# Side-chain swaps in a minibinder against Shigella OspF

OspF is a phosphothreonine lyase from Shigella flexneri. The site considered here comprised a largely helical stretch from Ala28 to Ile43, the following loop bearing Tyr46 and Tyr49, and a neighbouring patch that included Asp127, Ala168 and Leu169.

Target sequence: MPIKKPCLKLNLDSLNVVRSEIPQMLSANERLKNNFNILYNQIRQYPAYYFKVASNVPTYSDICQSFSVMYQGFQIVNHSGDVFIHACRENPQSKGDFVGDKFHISIAREQVPLAFQILSGLLFSEDSPIDKWKITDMNRVSQQSRVGIGAQFTLYVKSDQECSQYSALLLHKIRQFIMCLESNLLRSKIAPGEYPASDVRPEDWKYVSYRNELRSDRDGSERQEQMLREEPFYRLMIE

Starting binder sequence: SKAERYARLTPEEREILARHRRAARQIIRDINRLLPLNPPGSPDAIEFREMRAILRDYLEKTP

Modelled complex:
């Protein structure tokens, strides 16, 4: 199900002359859409968007030692038979369905606990658009494990509209959130891990990758990569 | 906090933010003027309300 978003570009100089640059033949509605598209392309590329960082978040060690506890409105579940520690917001912000869209974050294996420290304030934020995520317990995976060398974080995306659709506002928030995660890791000089063969990512993402879980396989392929790059959700995240 | 976020911006970035916020407010005013002239269920009316929600959220979430 395609979600369309504005794609027009606005440079800073044109804000002062926006009305003079609009073609005179366009209707008022079309001129309004053009002005919005120009602004939107700038604000999504220049993210001054604020996510309220959660305080009093657990450390990586805390979540590895917990069986079932609540932190900042997220229930953390850690079963000994599972290599992942799961987090679910008790009162989800998105009321729709999971339709397969998810992100992985791939970190150099020795830096996973530090990366969790860097990202935890965002992951537990009341402003976060991600209601469900998981992280590898590095004590439970071998050196060769695919979820130990990469894809240590998984972020699940749920729709917020009828018929399993995404609102433009939710798509904007998710894009901003991903950019914020990337920025914090990059600024902290975290080394990226190996993102999984099942995923795709744009050139300018260093840590985060994408796949649709319901329309793809974990093994990946060249054909799957091409199909994932055409996923409507993915195209909206990278454009 | 918003104050902490603003303090980390350069003077150039602060000017860019001010320009973007001013443009967002103007576009919201234009939406409010044009929206009643469109049928409520029309594609344009739906799109205008979505655009307005994005801009309102932007104004709320930036310093």
């Amino acid at each position: 199900m395609p979600i369309k978003k504005p794609c027009l570009k606005l440079n800073l100089d044109s804000l002062n002359v926006v009305r003079s640059e609009i073609p005179q033949m366009l209707s008022a509605n079309e001129r309004l859409k053009n002005n919005f598209n120009i602004l939107y392309n700038q604000i999504r590329q220049y993210p001054a968007y604020y996510f309220k960082v959660a305080s009093n978040v657990p450390t990586y060690s805390d979540i590895c030692q917990s069986f079932s506890v609540m932190y900042q409105g997220f229930q953390i579940v850690n079963h000994s038979g599972d290599v992942f520690i799961h987090a679910c917001r008790e009162n989800p912000q998105s009321k729709g369905d999971f339709v397969g869209d998810k992100f992985h974050i791939s970190i150099a294996r020795e830096q996973v606990p530090l990366a969790f420290q860097i990202l935890s304030g965002l992951l537990f934020s009341e402003d976060s658009p991600i209601d469900k995520w998981k992280i590898t317990d590095m004590n439970r995976v071998s050196q060769q494990s695919r979820v130990g060398i990469g894809a240590q974080f998984t972020l699940y995306v749920k729709s917020d509209q009828e018929c399993s659709q995404y609102s433009a506002l939710l798509l904007h928030k998710i894009r901003q959130f991903i950019m914020c995660l990337e920025s914090n890791l990059l600024r902290s000089k975290i080394a990226p891990g190996e993102y999984p063969a099942s995923d795709v990512r744009p050139e300018d993402w260093k840590y985060v990758s994408y796949r649709n879980e319901l329309r793809s396989d974990r093994d990946g392929s060249e054909r799957q990569e091409q199909m994932l790059r055409e996923e409507p959700f993915y195209r909206l995240m990278i454009e | 906090s918003k104050a902490e976020r603003y303090a980390r911006l350069t003077p150039e970035e602060r000017e860019i933010l001010a320009r973007h916020r001013r443009a967002a407010r103007q576009i919201i005013r234009d939406i409010n003027r044009l929206l009643p002239l469109n049928p409520p269920g029309s594609p344009d009316a739906i799109e205008f309300r979505e655009m307005r929600a994005i801009l309102r959220d932007y104004l709320e979430k930036t310093p």

All structures and effects on binding described here came from computational prediction, not from experiment.

The 63-residue binder engaged OspF mainly through helices 2 and 3. Each step was applied to the baseline, the best design up to that point, and compared with it.

## Step 1. Ser1Gly and Phe48Leu

Ser1Gly with Phe48Leu left predicted binding unchanged. In binder helix 3, Phe48 had rested against OspF Asn29, Leu32 and Lys33, whereas the smaller leucine reached only Leu32. The N-terminal serine had made no lasting contact, and glycine merely grazed target Tyr50. The aromatic ring appeared dispensable, but neither swap was kept.

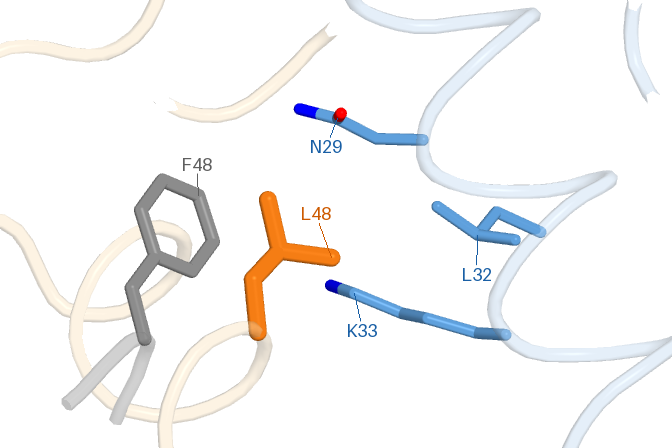
Phe48Leu beside OspF Asn29, Leu32 and Lys33, with the old side chain gray, the new one orange and target residues blue. Each close-up shows one of several predicted models, with close polar atoms joined by dashes; the text counts only contacts that most of the models share.

## Step 2. Ile54Met and Pro63Tyr

Predicted binding was slightly reduced by Ile54Met and Pro63Tyr, and both were discarded. Ile54, in binder helix 3, lay among OspF Phe36, Tyr40, Ala168 and Leu169. Methionine retained these and reached His172, but the binder shifted. Position 63 made no steady contact before or after. A flexible chain may have suited this hydrophobic pocket less well than branched isoleucine.

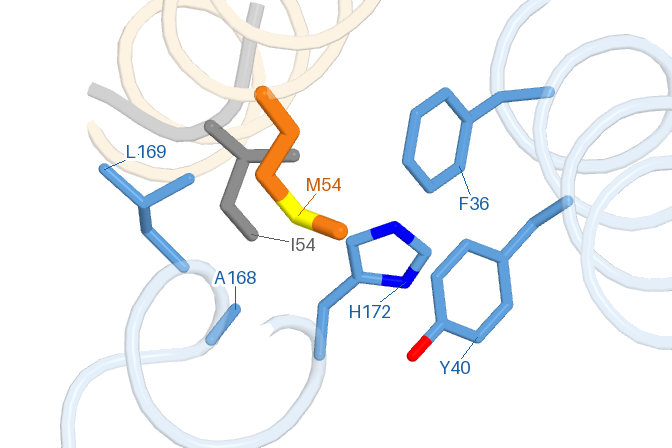
Ile54Met among OspF Phe36, Tyr40, Ala168, Leu169 and His172.

## Step 3. Ile54Phe and Tyr58Phe

Ile54Phe and Tyr58Phe made no appreciable difference to predicted binding, so the baseline stood. Binder Phe54 exchanged contact with OspF Ala168 for His172. A helical turn away, Tyr58 had touched only target Ile43, and without its hydroxyl the ring also met target Tyr49 and Tyr50. The swaps could have been individually neutral or could have offset each other.

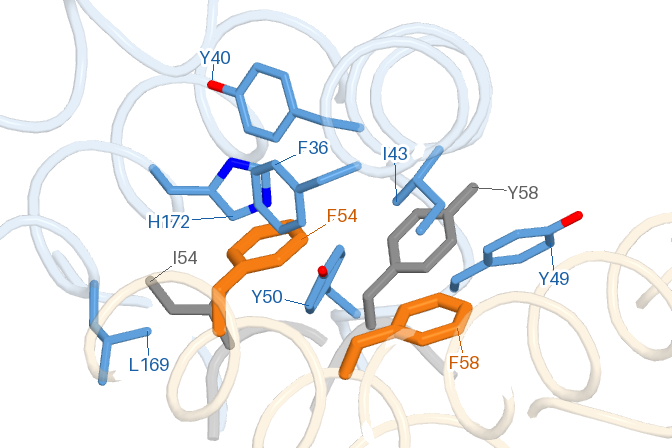
Ile54Phe and Tyr58Phe near OspF Phe36, Ile43, Tyr49, Tyr50 and His172.

## Step 4. Ser1Gly and Ile27Met

With Ser1Gly and Ile27Met, predicted binding was unchanged. Ile27, in binder helix 2, covered OspF Asn35, Phe36 and Leu39, and the longer methionine added Leu32. Residue 1 of the binder remained unengaged. The wider nonpolar contact brought no evident benefit, and the pair was dropped.

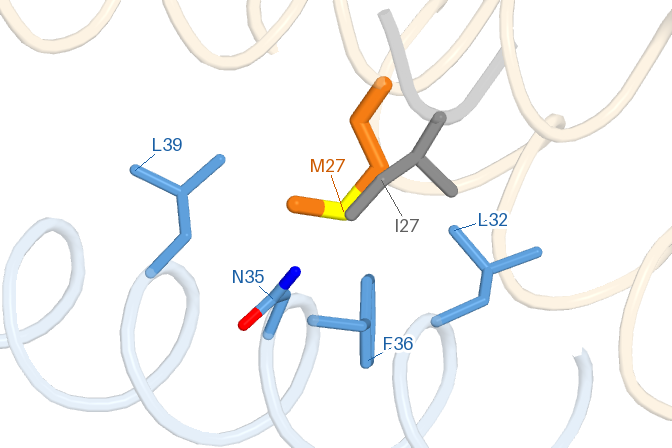
Ile27Met against OspF Leu32, Asn35, Phe36 and Leu39.

## Step 5. His20Ser and Thr62Leu

The His20Ser and Thr62Leu variant was expected to bind about as well as the baseline and was not adopted. His20, in binder helix 2, had contacted OspF Leu39, Gln42, Ile43 and Tyr46; the small serine preserved only the hydrogen bond to Gln42. Near the binder's C terminus, residue 62 moved from target Tyr49 to Ala48. The contacts did not explain why the lost packing was tolerated.

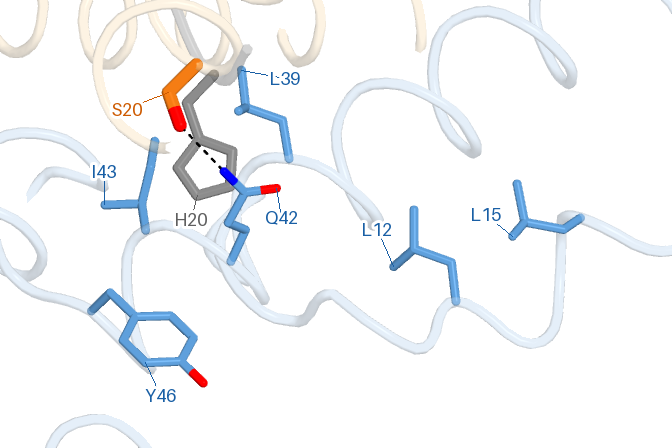
His20Ser near OspF Leu39, Gln42, Ile43 and Tyr46.

## Step 6. His20Leu and Phe48Leu

Combining His20Leu with Phe48Leu left predicted binding level, and neither was retained. Binder Leu20 could not hydrogen-bond to OspF Gln42 but made nonpolar contact with Leu8, Leu39 and Tyr46 of the target. Binder Leu48 again gave up target Asn29 and Lys33, so a loss there might have hidden a gain at position 20.

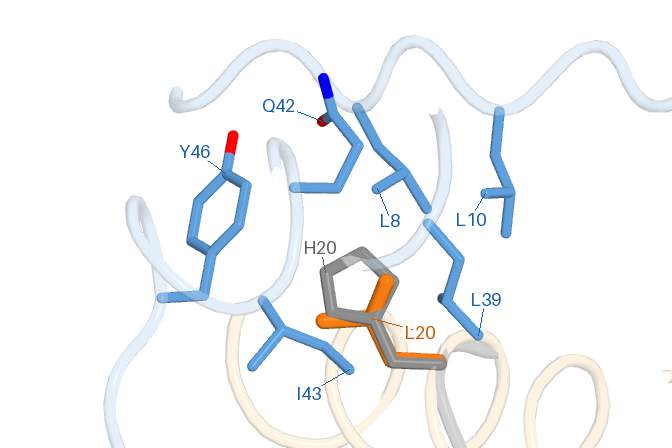
His20Leu near OspF Leu8, Leu39, Gln42 and Tyr46, with the old binder overlaid on the new pose.

## Step 7. Ile54Glu and Asp57Glu

Ile54Glu and Asp57Glu reduced predicted binding and were rejected. Binder Glu54 only brushed OspF Phe36, Tyr40 and Ala168, where isoleucine had packed. Glu57, also in helix 3, kept the contact with target Leu169 but approached the acidic target residue Asp160, and the binder moved. Both a carboxylate in a hydrophobic pocket and charge repulsion were plausible costs.

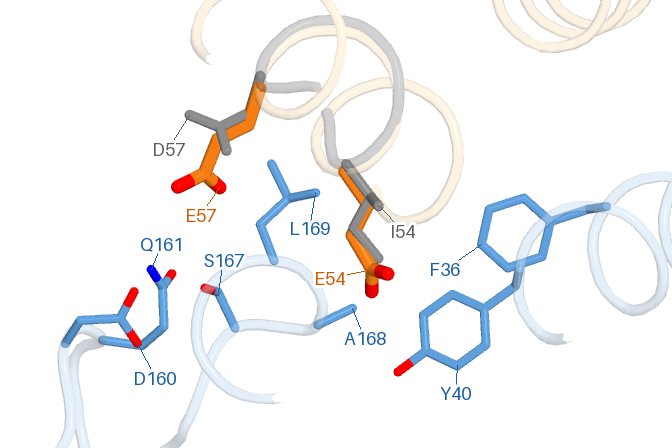
Ile54Glu and Asp57Glu near OspF Phe36, Tyr40, Asp160 and Leu169, with the old binder overlaid on the new pose.

## Step 8. Phe48Tyr and Tyr58Met

Predicted binding was unchanged after Phe48Tyr and Tyr58Met, and the baseline remained. Binder Tyr48 preserved the ring's packing and added a hydrogen bond to OspF Asn29, while binder Met58 reached target Tyr50 as well as Ile43. However, the binder repositioned, and its Asn38 and Asp44 lost their own bonds to Asn29, perhaps cancelling any gain.

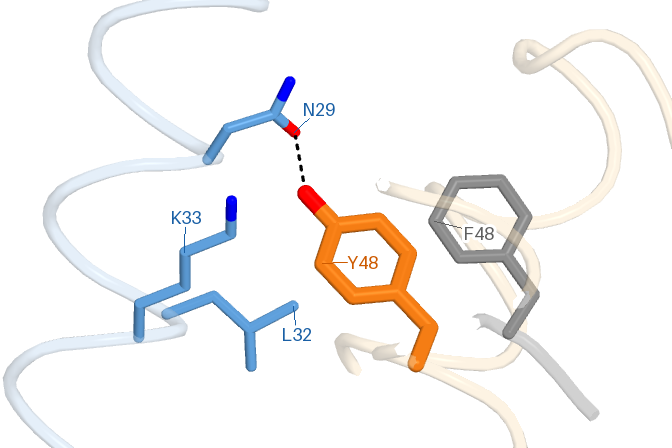
Phe48Tyr beside OspF Asn29, Leu32 and Lys33.

## Step 9. Ile16Gly and Asp44His

Ile16Gly plus Asp44His had no clear effect on predicted binding and was set aside. Glycine removed a helix 2 contact with OspF Tyr46. In helix 3, Asp44 had formed a hydrogen bond to target Asn29 and a salt bridge to Lys33; histidine instead touched Asn29 and hydrogen-bonded to target Glu21 and Lys33. The binder settled differently, bringing its Glu12 onto Tyr46, which may have compensated.

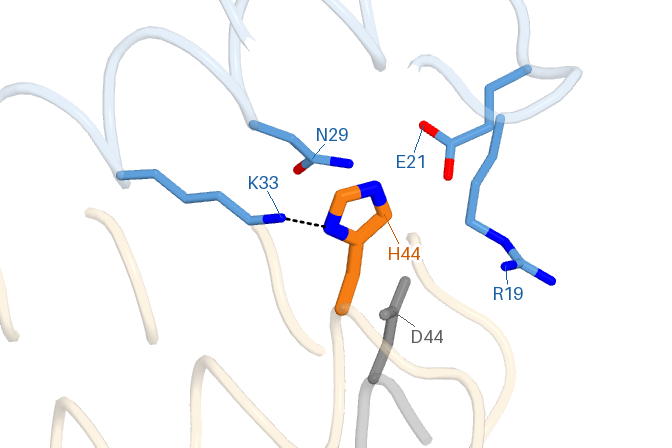
Asp44His near OspF Glu21, Asn29 and Lys33.

## Step 10. Arg5Met and His20Leu

Arg5Met with His20Leu improved predicted binding, and this design became the baseline. In binder helix 1, Arg5 had hydrogen-bonded to the backbone of OspF Tyr49, whereas methionine lay along target Ala48, Tyr49 and Tyr50. Binder Lys2 also reached Tyr50. Binder Leu20 packed against target Leu39, Gln42 and Tyr46, giving up histidine's hydrogen bond and its contact with Ile43. Nonpolar side chains plausibly suited these largely hydrophobic surfaces, although neither swap was isolated and His20Leu had brought no net gain in step 6.

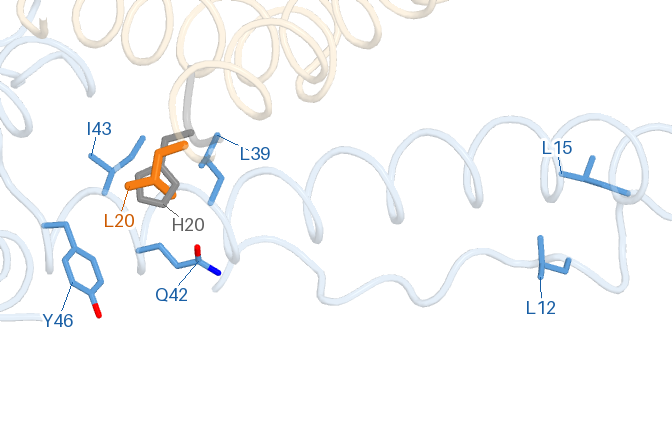
His20Leu near OspF Leu39, Gln42, Ile43 and Tyr46.

## Step 11. Ile54Tyr and Tyr58Phe

Ile54Tyr and Tyr58Phe left predicted binding essentially unchanged and were not carried forward. In the baseline, binder Ile54 now also touched OspF His172. Tyrosine hydrogen-bonded to that histidine and reached target Ile43, but abandoned Ala168 and Leu169. Binder residue 58 contacted Ile43 in either form. As in step 3, opposing effects were possible.

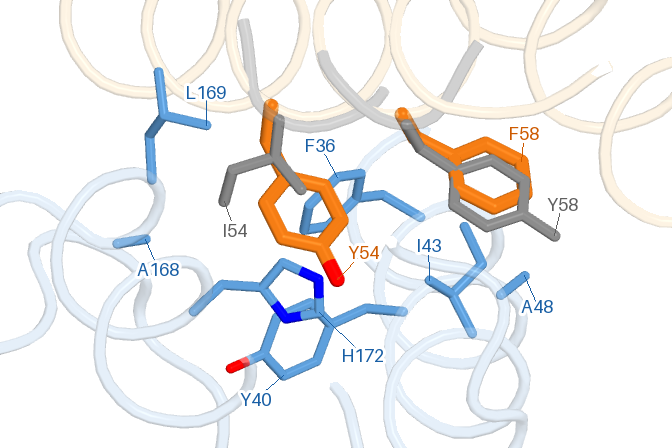
Ile54Tyr and Tyr58Phe among OspF Phe36, Tyr40, Ile43 and His172.

## Step 12. Met5Arg and Lys61Arg

Met5Arg and Lys61Arg gave what was expected to be a slightly weaker binder, so the baseline held. Binder Arg5 traded methionine's loop packing for the backbone bond to OspF Tyr49 and a contact with Lys52. Late in binder helix 3, Lys61 had touched target Tyr49, made a backbone hydrogen bond with Tyr50 and paired with Asp127. Arginine kept only that salt bridge and came near target Lys173, where like charges may have repelled.

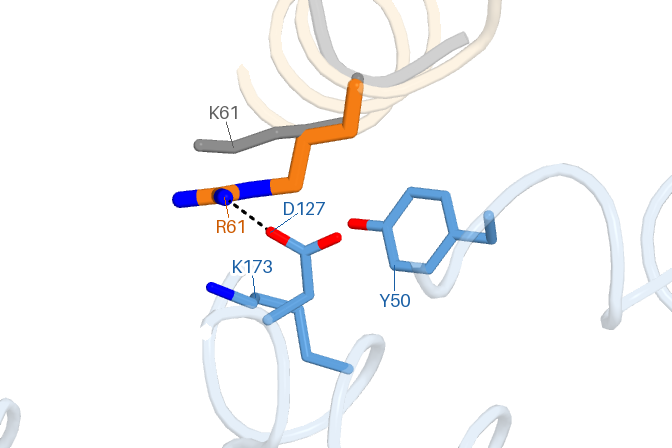
Lys61Arg near OspF Tyr50, Asp127 and Lys173, with the old binder overlaid on the new pose.

## Step 13. Met5Arg and Tyr58Phe

Predicted binding was improved by Met5Arg with Tyr58Phe, and both entered the baseline. This time binder Arg5 bonded to the OspF Tyr49 backbone while retaining methionine's contacts with Ala48 and Tyr50. Binder Phe58 touched target Ile43 just as tyrosine had, so the contacts offered little explanation, though a ring without a hydroxyl may be easier to bury. The design now differed from the start only by His20Leu and Tyr58Phe, which together accounted for the predicted gain so far.

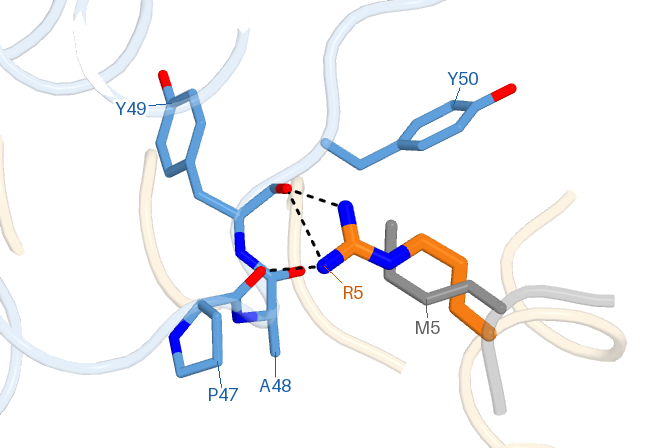
Met5Arg beside OspF Pro47, Ala48, Tyr49 and Tyr50.

## Step 14. Ile54Tyr and Asp57Glu

With Ile54Tyr and Asp57Glu, predicted binding was reduced, and the pair was discarded. Binder Tyr54 again gained OspF Ile43 and a hydrogen bond to His172 while losing Ala168. Binder Asp57 had lain against target Leu169 and Lys173; the longer glutamate formed a salt bridge with that lysine and a hydrogen bond to target Tyr49. These seemingly favorable bonds did not explain the decline, which might have reflected crowding by the tyrosine.

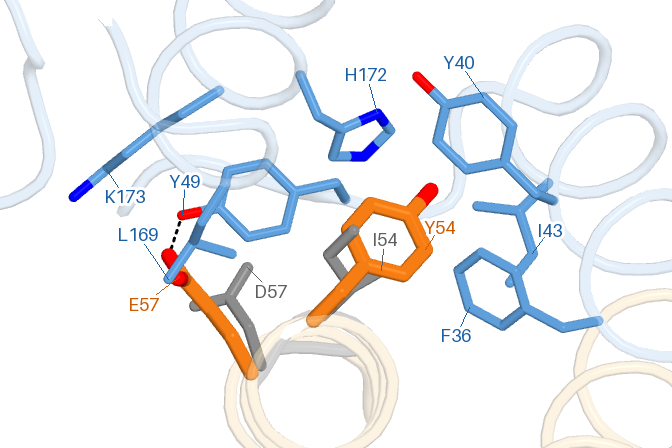
Ile54Tyr and Asp57Glu near OspF Phe36, Tyr49, Leu169, His172 and Lys173.

## Step 15. Met51Gln and Ile54Tyr

The design carrying Met51Gln and Ile54Tyr was expected to be a weaker binder and was not kept. Met51, in binder helix 3, had spanned OspF Leu32 and Phe36, but polar glutamine held only Phe36. Binder Tyr54 made the same contacts as in step 14. The binder shifted, and its Glu47 lost a salt bridge to target Lys33. Either poorer hydrophobic cover or added bulk could have been responsible.

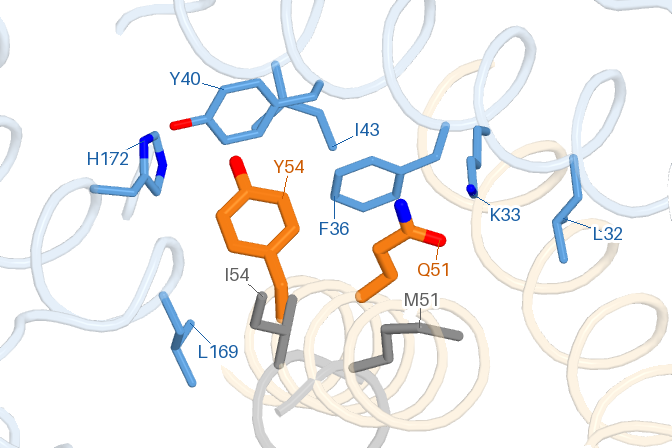
Met51Gln and Ile54Tyr near OspF Leu32, Phe36, Tyr40 and His172.

## Step 16. Ile27Lys and Asn38Leu

Ile27Lys and Asn38Leu did not noticeably alter predicted binding, leaving the baseline in place. Binder Lys27 kept OspF Asn35 but lost Leu39. In the loop between binder helices 2 and 3, Leu38 replaced a hydrogen bond to target Asn29 with packing against Met25. The binder reoriented, and new contacts from its Leu9 and Glu13 to target Tyr49 may have balanced the losses.

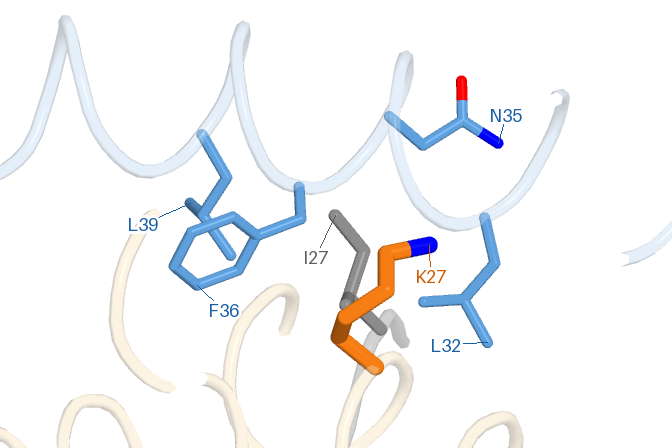
Ile27Lys beside OspF Leu32, Asn35, Phe36 and Leu39.

## Step 17. Arg5Val and Asp30Glu

Arg5Val and Asp30Glu produced what was expected to be a stronger binder, which became the baseline. Binder Val5 stayed against OspF Ala48 and Tyr50 without arginine's hydrogen bond, suggesting that packing sufficed there. In binder helix 2, Asp30 had scarcely reached target Leu32, whereas glutamate, one methylene longer, rested on it. Binder Thr62 also gained contact with target Tyr49. The contributions of the two swaps could not be separated.

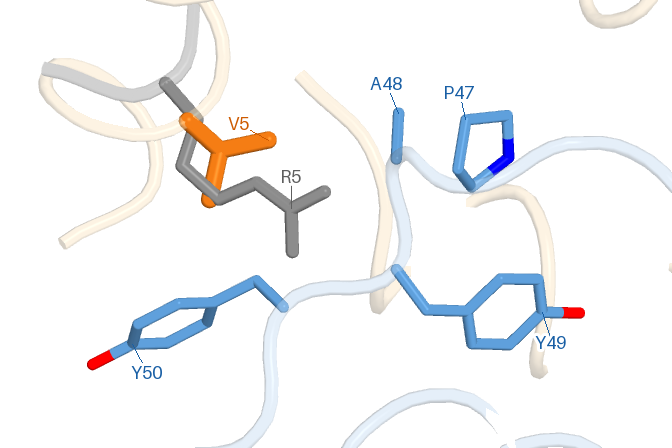
Arg5Val beside OspF Pro47, Ala48, Tyr49 and Tyr50.

## Step 18. Asp44Asn and Ile54Tyr

Asp44Asn with Ile54Tyr greatly reduced predicted binding and was rejected. The binder's neutral Asn44 hydrogen-bonded to OspF Lys33 but lost the salt bridge and the bond to Asn29. Binder Tyr54 again bonded to target His172 while leaving Ala168 and Leu169. Elsewhere, binder Val5 lost target Tyr50, and binder Leu20 lost target Leu39 and Gln42. Since removing the charge at position 44 had been tolerated in step 9, the tyrosine was a likely contributor, though perhaps not the only one.

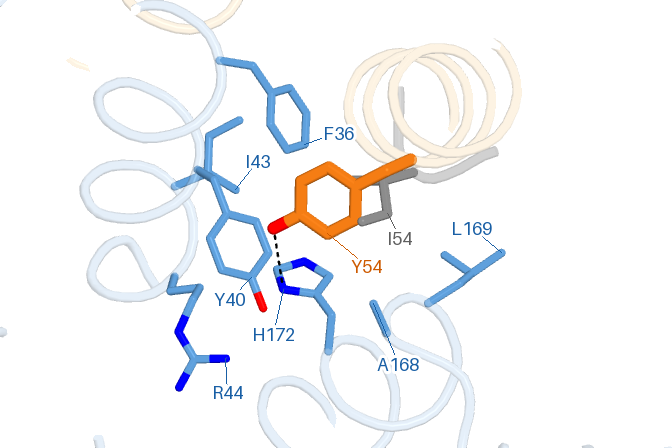
Ile54Tyr among OspF Phe36, Tyr40, Ile43, Ala168, Leu169 and His172.

## The final design and what OspF favored

The best design was that of step 17, which carried Arg5Val, His20Leu, Asp30Glu and Tyr58Phe. Its predicted binding was greatly improved over the start, and its interface was modelled with confidence.

Final binder sequence: SKAEVYARLTPEEREILARLRRAARQIIREINRLLPLNPPGSPDAIEFREMRAILRDFLEKTP

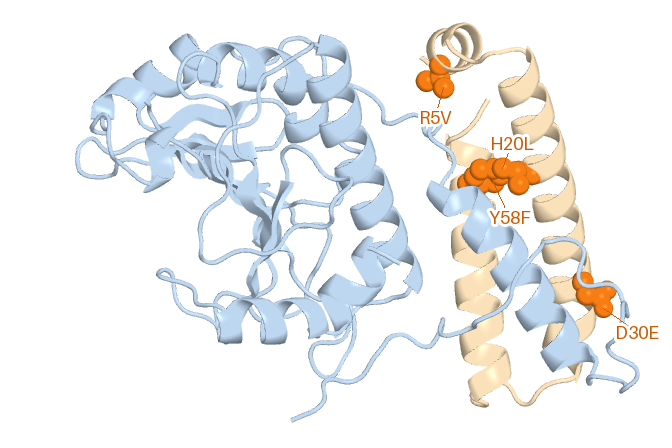
The final complex, with OspF pale blue, the binder pale orange and side chains that differ from the start as orange spheres.

The predictions favored a hydrophobic face along OspF Leu32, Phe36, Leu39 and Ile43, supplied by binder Leu20, Ile27, Phe48, Met51, Ile54, Leu55 and Phe58. Leucine at 20 together with phenylalanine at 58 had the clearest support. Valine at 5, against the target loop, was favored jointly with glutamate at 30. At the edges, binder Asp44 and Glu47 paired with target Lys33, and binder Lys61 lay by target Tyr49 and Asp127. Binder positions 16, 27, 38, 48 and 62 tolerated the alternatives tried.

Position 54 appeared best served by isoleucine. Although it was never swapped alone, every replacement came with reduced predicted binding unless Tyr58Phe was introduced alongside it. The predictions therefore argued against bulk or charge there and, more tentatively, against glutamine at 51, glutamate at 57, arginine at 61 and asparagine at 44. Overall, they favored well-fitted nonpolar side chains over additional hydrogen bonds.